# Editing a minibinder against a DUF5678 domain-containing protein

The target was a DUF5678 domain-containing protein from unclassified Candidatus Altiarchaeales.

Target sequence: MESYLNIHEGALKDFREDVKYFIDHKDELTEKYPNNWVGIYHHRVVGVNKDLNTLIGDLAKHGISPGKAVVEYLSTKETIMIL

Starting binder sequence: SLEEVIKRLKIAVEYLKSDDPEDIKLAFLMTKNQIYDLFSPKNIKELAKDKKKIKELEKIRKKILKKLRKSDPKKAKEVEKLFEKLDNLLKKNQ

Co-folded model of the target and the binder:
Amino acid sequence: MESYLNIHEGALKDFREDVKYFIDHKDELTEKYPNNWVGIYHHRVVGVNKDLNTLIGDLAKHGISPGKAVVEYLSTKETIMIL
Amino acid sequence: SLEEVIKRLKIAVEYLKSDDPEDIKLAFLMTKNQIYDLFSPKNIKELAKDKKKIKELEKIRKKILKKLRKSDPKKAKEVEKLFEKLDNLLKKNQ
């Protein structure tokens, strides 16, 4: 009955797969791009920037909606990072 | 588009009804990324002019935070700060 989550899974498949990519590669990405924001789209790093707003703008300029990409901060510290 | 952002936030609300930690994690990340999309100057300007979508986002904010506070208060606090930043950006553009 509550299967509409499964119905919507196809519409969000790419995002869900990119989340898995991020989780699986988080340590590697943090070593490569410490203290940067990263954008992941279709299993690839599509943007890296120290400033979130710059990353968001760059993704949008290249035709990648920031809401469709996985955008996360790669902190070398275990703290709540800025927005 | 603002329509797509709102649609995805509504989907995040539905994922948060689940007790599965993976669904909760997905909904949390979806919520953050939709709010990041709203931070763009284009979306801020469009949203600031659309009182109906602002009200709709306030309803979504309440639903998301209510569910996250029960599941993971730390995640709820992070999302709350993002919505507060959104509110400030909207005020600057009104």

All structures and binding changes described here were predicted by computation, and none was confirmed by measurement.

## Binder helix 2 and the surface around target F15

The first variant carried L29F, in binder helix 2, where the leucine had rested against target F15, V19 and E72. With L29F in place, the binder was predicted to outperform the starting design. The phenylalanine kept those neighbors and also reached target F22 and I23, so the larger ring probably covered more of this hydrophobic patch. Elsewhere, binder D23 gained a salt bridge to target R16, while binder D37 lost its hydrogen bonds to target S65 and G67. This variant became the working design.

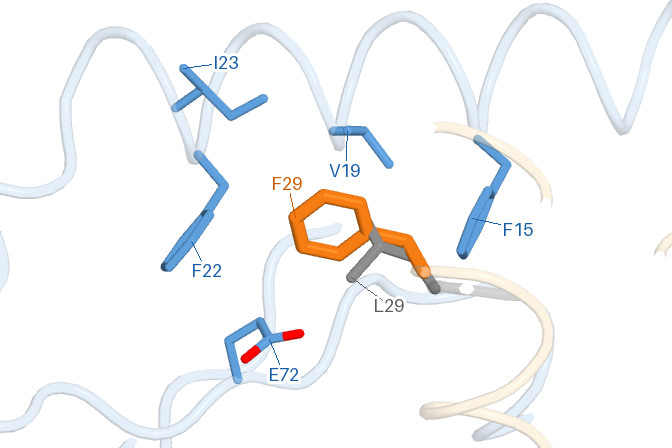
Binder edit L29F, with the old side chain in gray, the new one in orange and target F15, V19, F22, I23 and E72 in blue. In every panel, a dashed line is a polar contact in that particular model; only those that persist from model to model count as bonds in the text.

The next variant combined K7S and L26E. Binder K7, in helix 1, had only grazed target Y4, whereas L26, in helix 2, had packed against target F15 and R16. The predicted effect on binding was negative, and neither edit was kept. The serine brushed target Y4 and H8, and the glutamate formed a salt bridge with R16 but no longer lay against F15. The charge pair may not have repaid the lost hydrophobic contact, though this variant could not separate the edits.

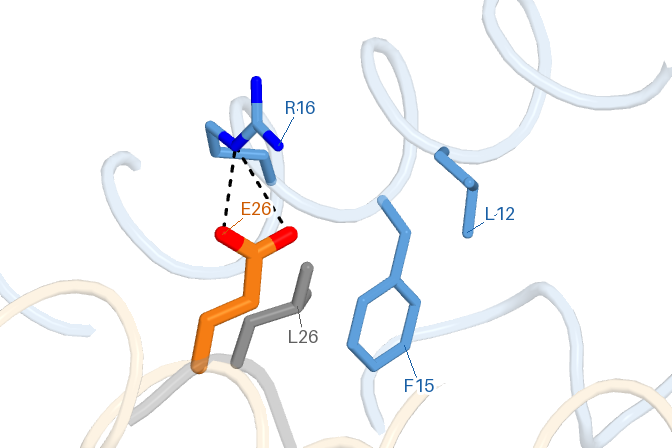
Binder edit L26E beside target L12, F15 and R16.

F29Y and D37N both fell in helix 2. Binder F29 had covered target F15, V19, F22, I23 and E72, and D37 had lightly touched target I56 and P66. The computed effect on binding was neutral, so the working design stayed as it was. The tyrosine met the same residues as the phenylalanine, suggesting that either aromatic ring suited the patch, and the asparagine settled against target P66.

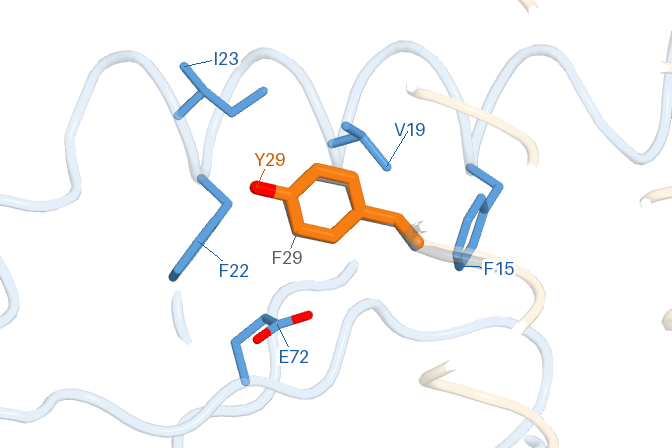
Binder edit F29Y among target F15, V19, F22, I23 and E72.

L26S was paired with F39M, farther along the same helix. Binder L26 had lain against target F15 and R16, and F39 against target L83. When these edits were made, predicted binding went down sharply, and both were discarded. The serine barely reached F15 and R16, and the methionine only skimmed target N53 and L83. Each edit gave up nonpolar packing, so either or both could have caused the drop.

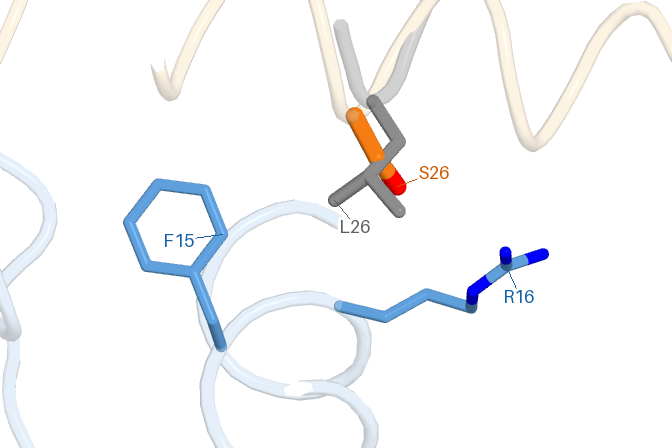
Binder edit L26S beside target F15 and R16.

Another helix 2 variant carried K25E and Y36K. Binder K25 had touched target I23, and Y36 had sat among target W37, L52 and V71. With these edits in place, the binder was predicted to underperform the working design, and they were dropped. The glutamate still touched I23. The new lysine kept W37 and L52, hydrogen-bonded to the V71 backbone and formed a salt bridge with target E72. Bringing a charge onto a greasy surface costs it favorable contact with water, which may have outweighed the new bonds, although K25E could also have contributed.

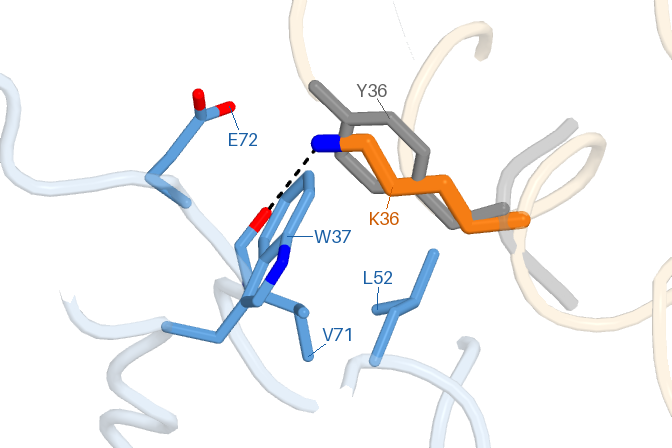
Binder edit Y36K among target W37, L52, V71 and E72.

## Binder helix 1 and the target's N-terminal region

E14L came together with L82F. Binder E14, in helix 1, had leaned on target M1, while L82, in helix 5, had no lasting contact with the target. The predicted effect on binding was strongly negative, and the pair was rejected. The binder could no longer be placed on the target with confidence, leaving no contacts to explain the result or show which edit was responsible.

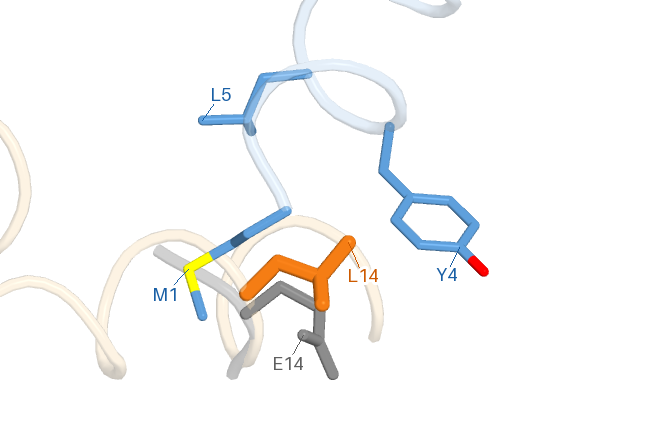
Binder edit E14L near target M1, Y4 and L5.

The following variant joined I11Q with F29N. Binder I11, in helix 1, had packed against target Y4, H8 and L12, and F29 had occupied the patch around target F15, V19 and F22. The computed effect on binding was severely detrimental, and neither edit was retained. Again, no reliable bound arrangement emerged. Both edits put polar amides where hydrophobic side chains had met largely nonpolar surface, a plausible cause that could not be pinned on either one.

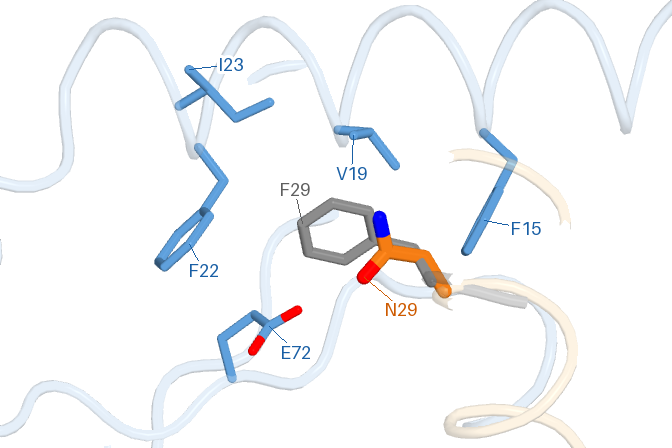
Binder edit F29N with target F15, V19, F22, I23 and E72.

K10N changed a helix 1 lysine that made no consistent contact with the target. When this edit was made, predicted binding stayed put, and it was not carried forward. The asparagine did not engage the target either, which probably explained the indifference.

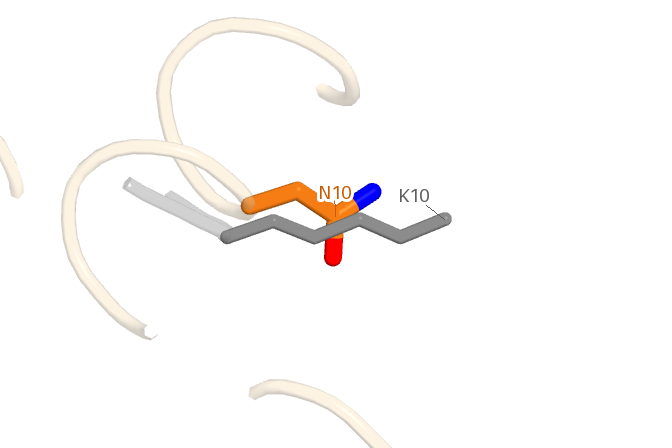
Binder edit K10N, with no target residue near enough to be drawn.

## The region around target G67 and K68

S1H and N33A were tried together. Binder S1, at the start of the chain, had no stable target contact. Binder N33, in helix 2, had packed against target F15 and V71 and hydrogen-bonded to the V71 backbone. With both edits in place, the binder was predicted to outperform the working design, and this variant replaced it.

The histidine found no steady partner. The alanine gave up the hydrogen bond and nestled against target F15 and G67, while binder Q34 gained contact with target G67 and binder F39 with target L52. A small side chain that favors helices may have let helix 2 seat more comfortably, but neither edit was tested alone.

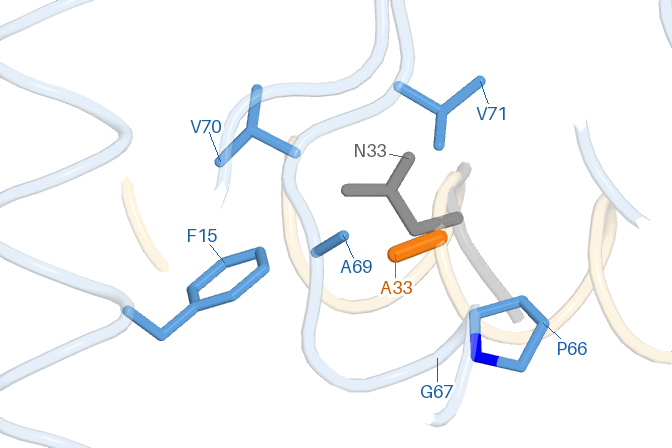
Binder edit N33A among target F15, P66, G67, A69, V70 and V71.

R8Y altered helix 1, where the arginine had hydrogen-bonded to the backbone of target G67 and lain against K68. The predicted effect on binding was neutral, and the working design kept its arginine. The tyrosine hydrogen-bonded to target H8, binder E4 formed a salt bridge with target K68, and binder D37 regained its bonds to target S65 and G67. These gains may simply have balanced the loss of the arginine's contacts and of binder F29's contact with target I23.

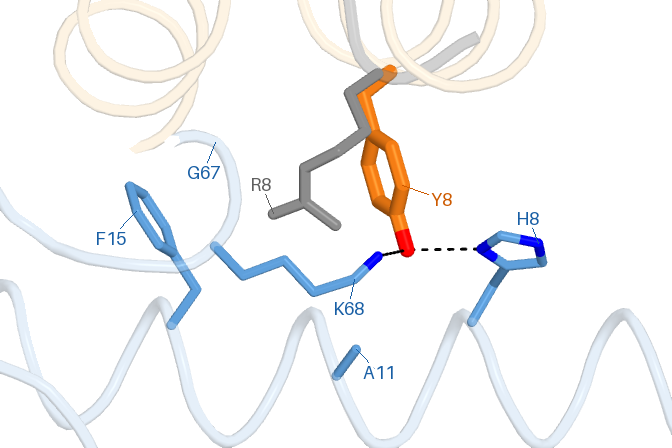
Binder edit R8Y near target H8, A11, F15, G67 and K68.

## Binder helix 1 beside target H8

K7S was then made alone, at a lysine that had only brushed target H8. The computed effect on binding was neutral, and the edit was left out. The serine had no persistent target contact, so little seemed at stake here. This pointed toward L26E as the cause of the earlier loss with K7S and L26E, although the working design had changed since then.

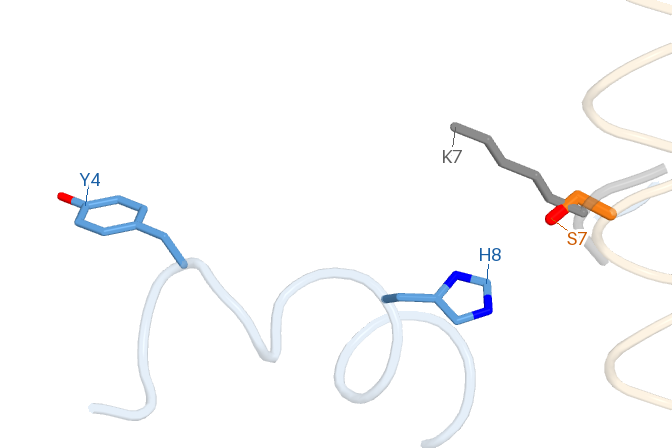
Binder edit K7S near target Y4 and H8.

K10N was repeated on the newer working design, in which the lysine still lacked a regular target partner. Once the edit was made, predicted binding held level, and it was not adopted. Binder K85 picked up a hydrogen bond to the backbone of target L83, but the asparagine itself stayed unengaged, consistent with a position outside the interface.

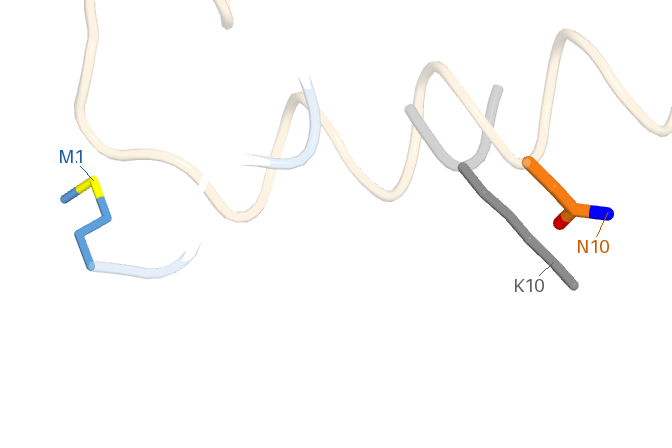
Binder edit K10N with target M1.

## The patch at target F22, and binder helix 5

F29Q replaced the ring that had spanned target F15, V19, F22, I23 and E72. With F29Q in place, the binder was predicted to underperform the working design, so phenylalanine stayed. The glutamine kept F15 and V19 and hydrogen-bonded to E72, but lost F22 and I23. The original leucine had also missed those residues, whereas tyrosine had reached them. Broad aromatic coverage therefore seemed to be worth more here than an added hydrogen bond.

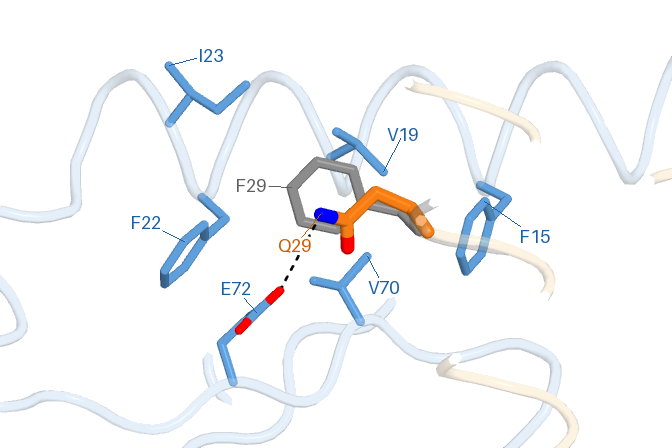
Binder edit F29Q among target F15, V19, F22, I23, V70 and E72.

D87E lengthened an acidic side chain in helix 5 that had no sustained contact with the target. The predicted effect on binding was neutral, and the edit was set aside. No contacts changed, as might be expected of a swap that preserved charge away from the interface.

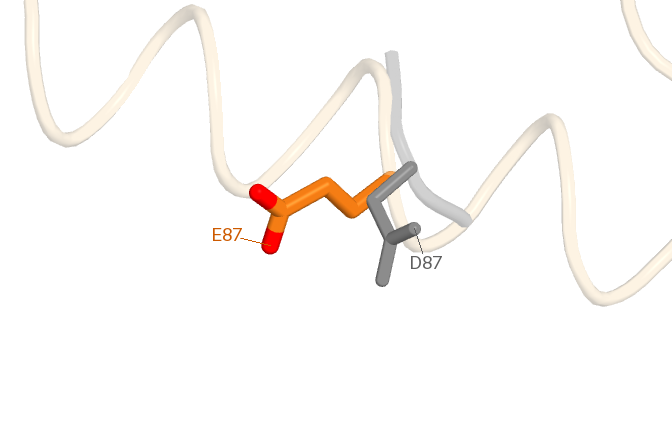
Binder edit D87E, with no target residue close enough to be shown.

## The target helix bearing L12 and R16

R8Y was next combined with D23L. Binder R8 had contacted target G67 and K68, and D23, in helix 2, had by now only a glancing contact with target R16. The computed effect on binding was favorable, and both edits entered the working design.

This time the tyrosine packed against target L12, while the leucine had no steady target partner. Binder E4 paired with target K68, binder Y36 reached target I56, and binder D37 bonded to target S65. Meanwhile, binder Y15 lost target L12 and binder F29 lost target I23. Because R8Y alone had been neutral on the same working design, D23L appeared to matter, by itself or together with the tyrosine. Its own contacts did not explain why.

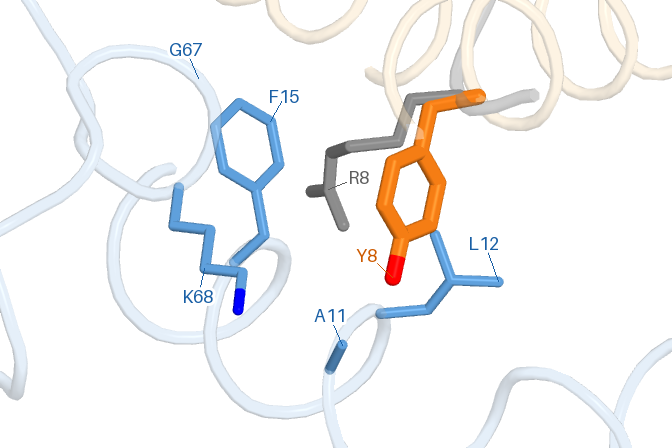
Binder edit R8Y near target A11, L12, F15, G67 and K68.

V13L was paired with L26E. Binder V13, in helix 1, had no regular target contact, and L26 had rested on target F15 and R16. When these edits were made, predicted binding stayed about the same, and neither was kept. The new leucine remained off the interface. The glutamate again formed a salt bridge with R16, but now also stayed against F15. That retained packing may explain why it was tolerated here, though both the companion edit and the working design differed from before.

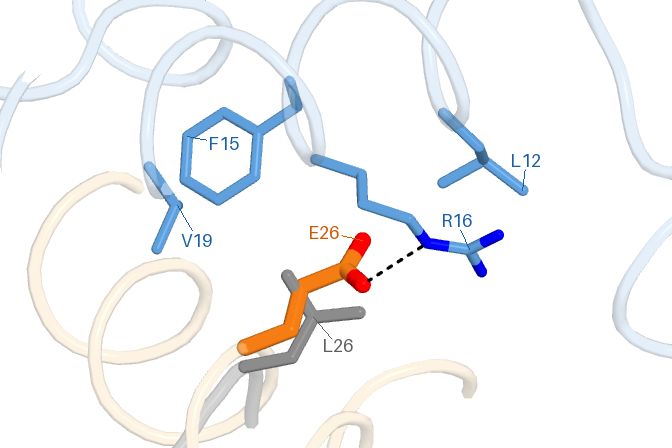
Binder edit L26E beside target L12, F15, R16 and V19.

## The interface as a whole

The best design carried S1H, R8Y, D23L, L29F and N33A. Its interface was modelled with confidence, and it was predicted to bind far better than the starting design.

Final binder sequence: HLEEVIKYLKIAVEYLKSDDPELIKLAFFMTKAQIYDLFSPKNIKELAKDKKKIKELEKIRKKILKKLRKSDPKKAKEVEKLFEKLDNLLKKNQ

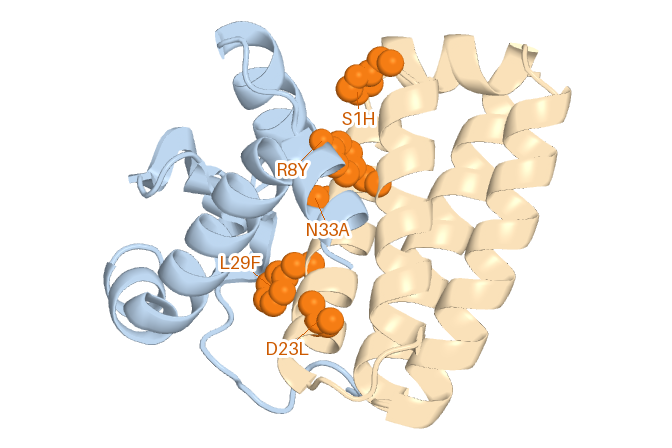
The final complex, with the target in pale blue, the binder in pale orange and side chains that differ from the start as orange spheres.

The predictions favored a largely hydrophobic face on binder helix 2, laid across target F15 and its neighbors. The clearest preference was for an aromatic ring at binder position 29, large enough to reach target F22. They also favored a side chain at 26 that stayed against target F15, as leucine did, a small alanine at 33, and aromatic residues at 36 and 39 near target L52 and I56, although all of these lessons came from paired edits.

In helix 1, binder I11 and Y8 covered target L12, with tyrosine favored at 8 only alongside L23. Polar contacts completed the modelled interface: binder E4 with target K68, binder K32 with target E72, and binder Q34 and D37 with the stretch from target S65 to G67. Their individual worth was not isolated. Binder positions 7, 10 and 87 tolerated the single edits tried.

The predictions argued against the E14L and L82F pair and, more broadly, against giving up hydrophobic packing for polar or charged side chains, even when the exchange brought a new hydrogen bond or salt bridge.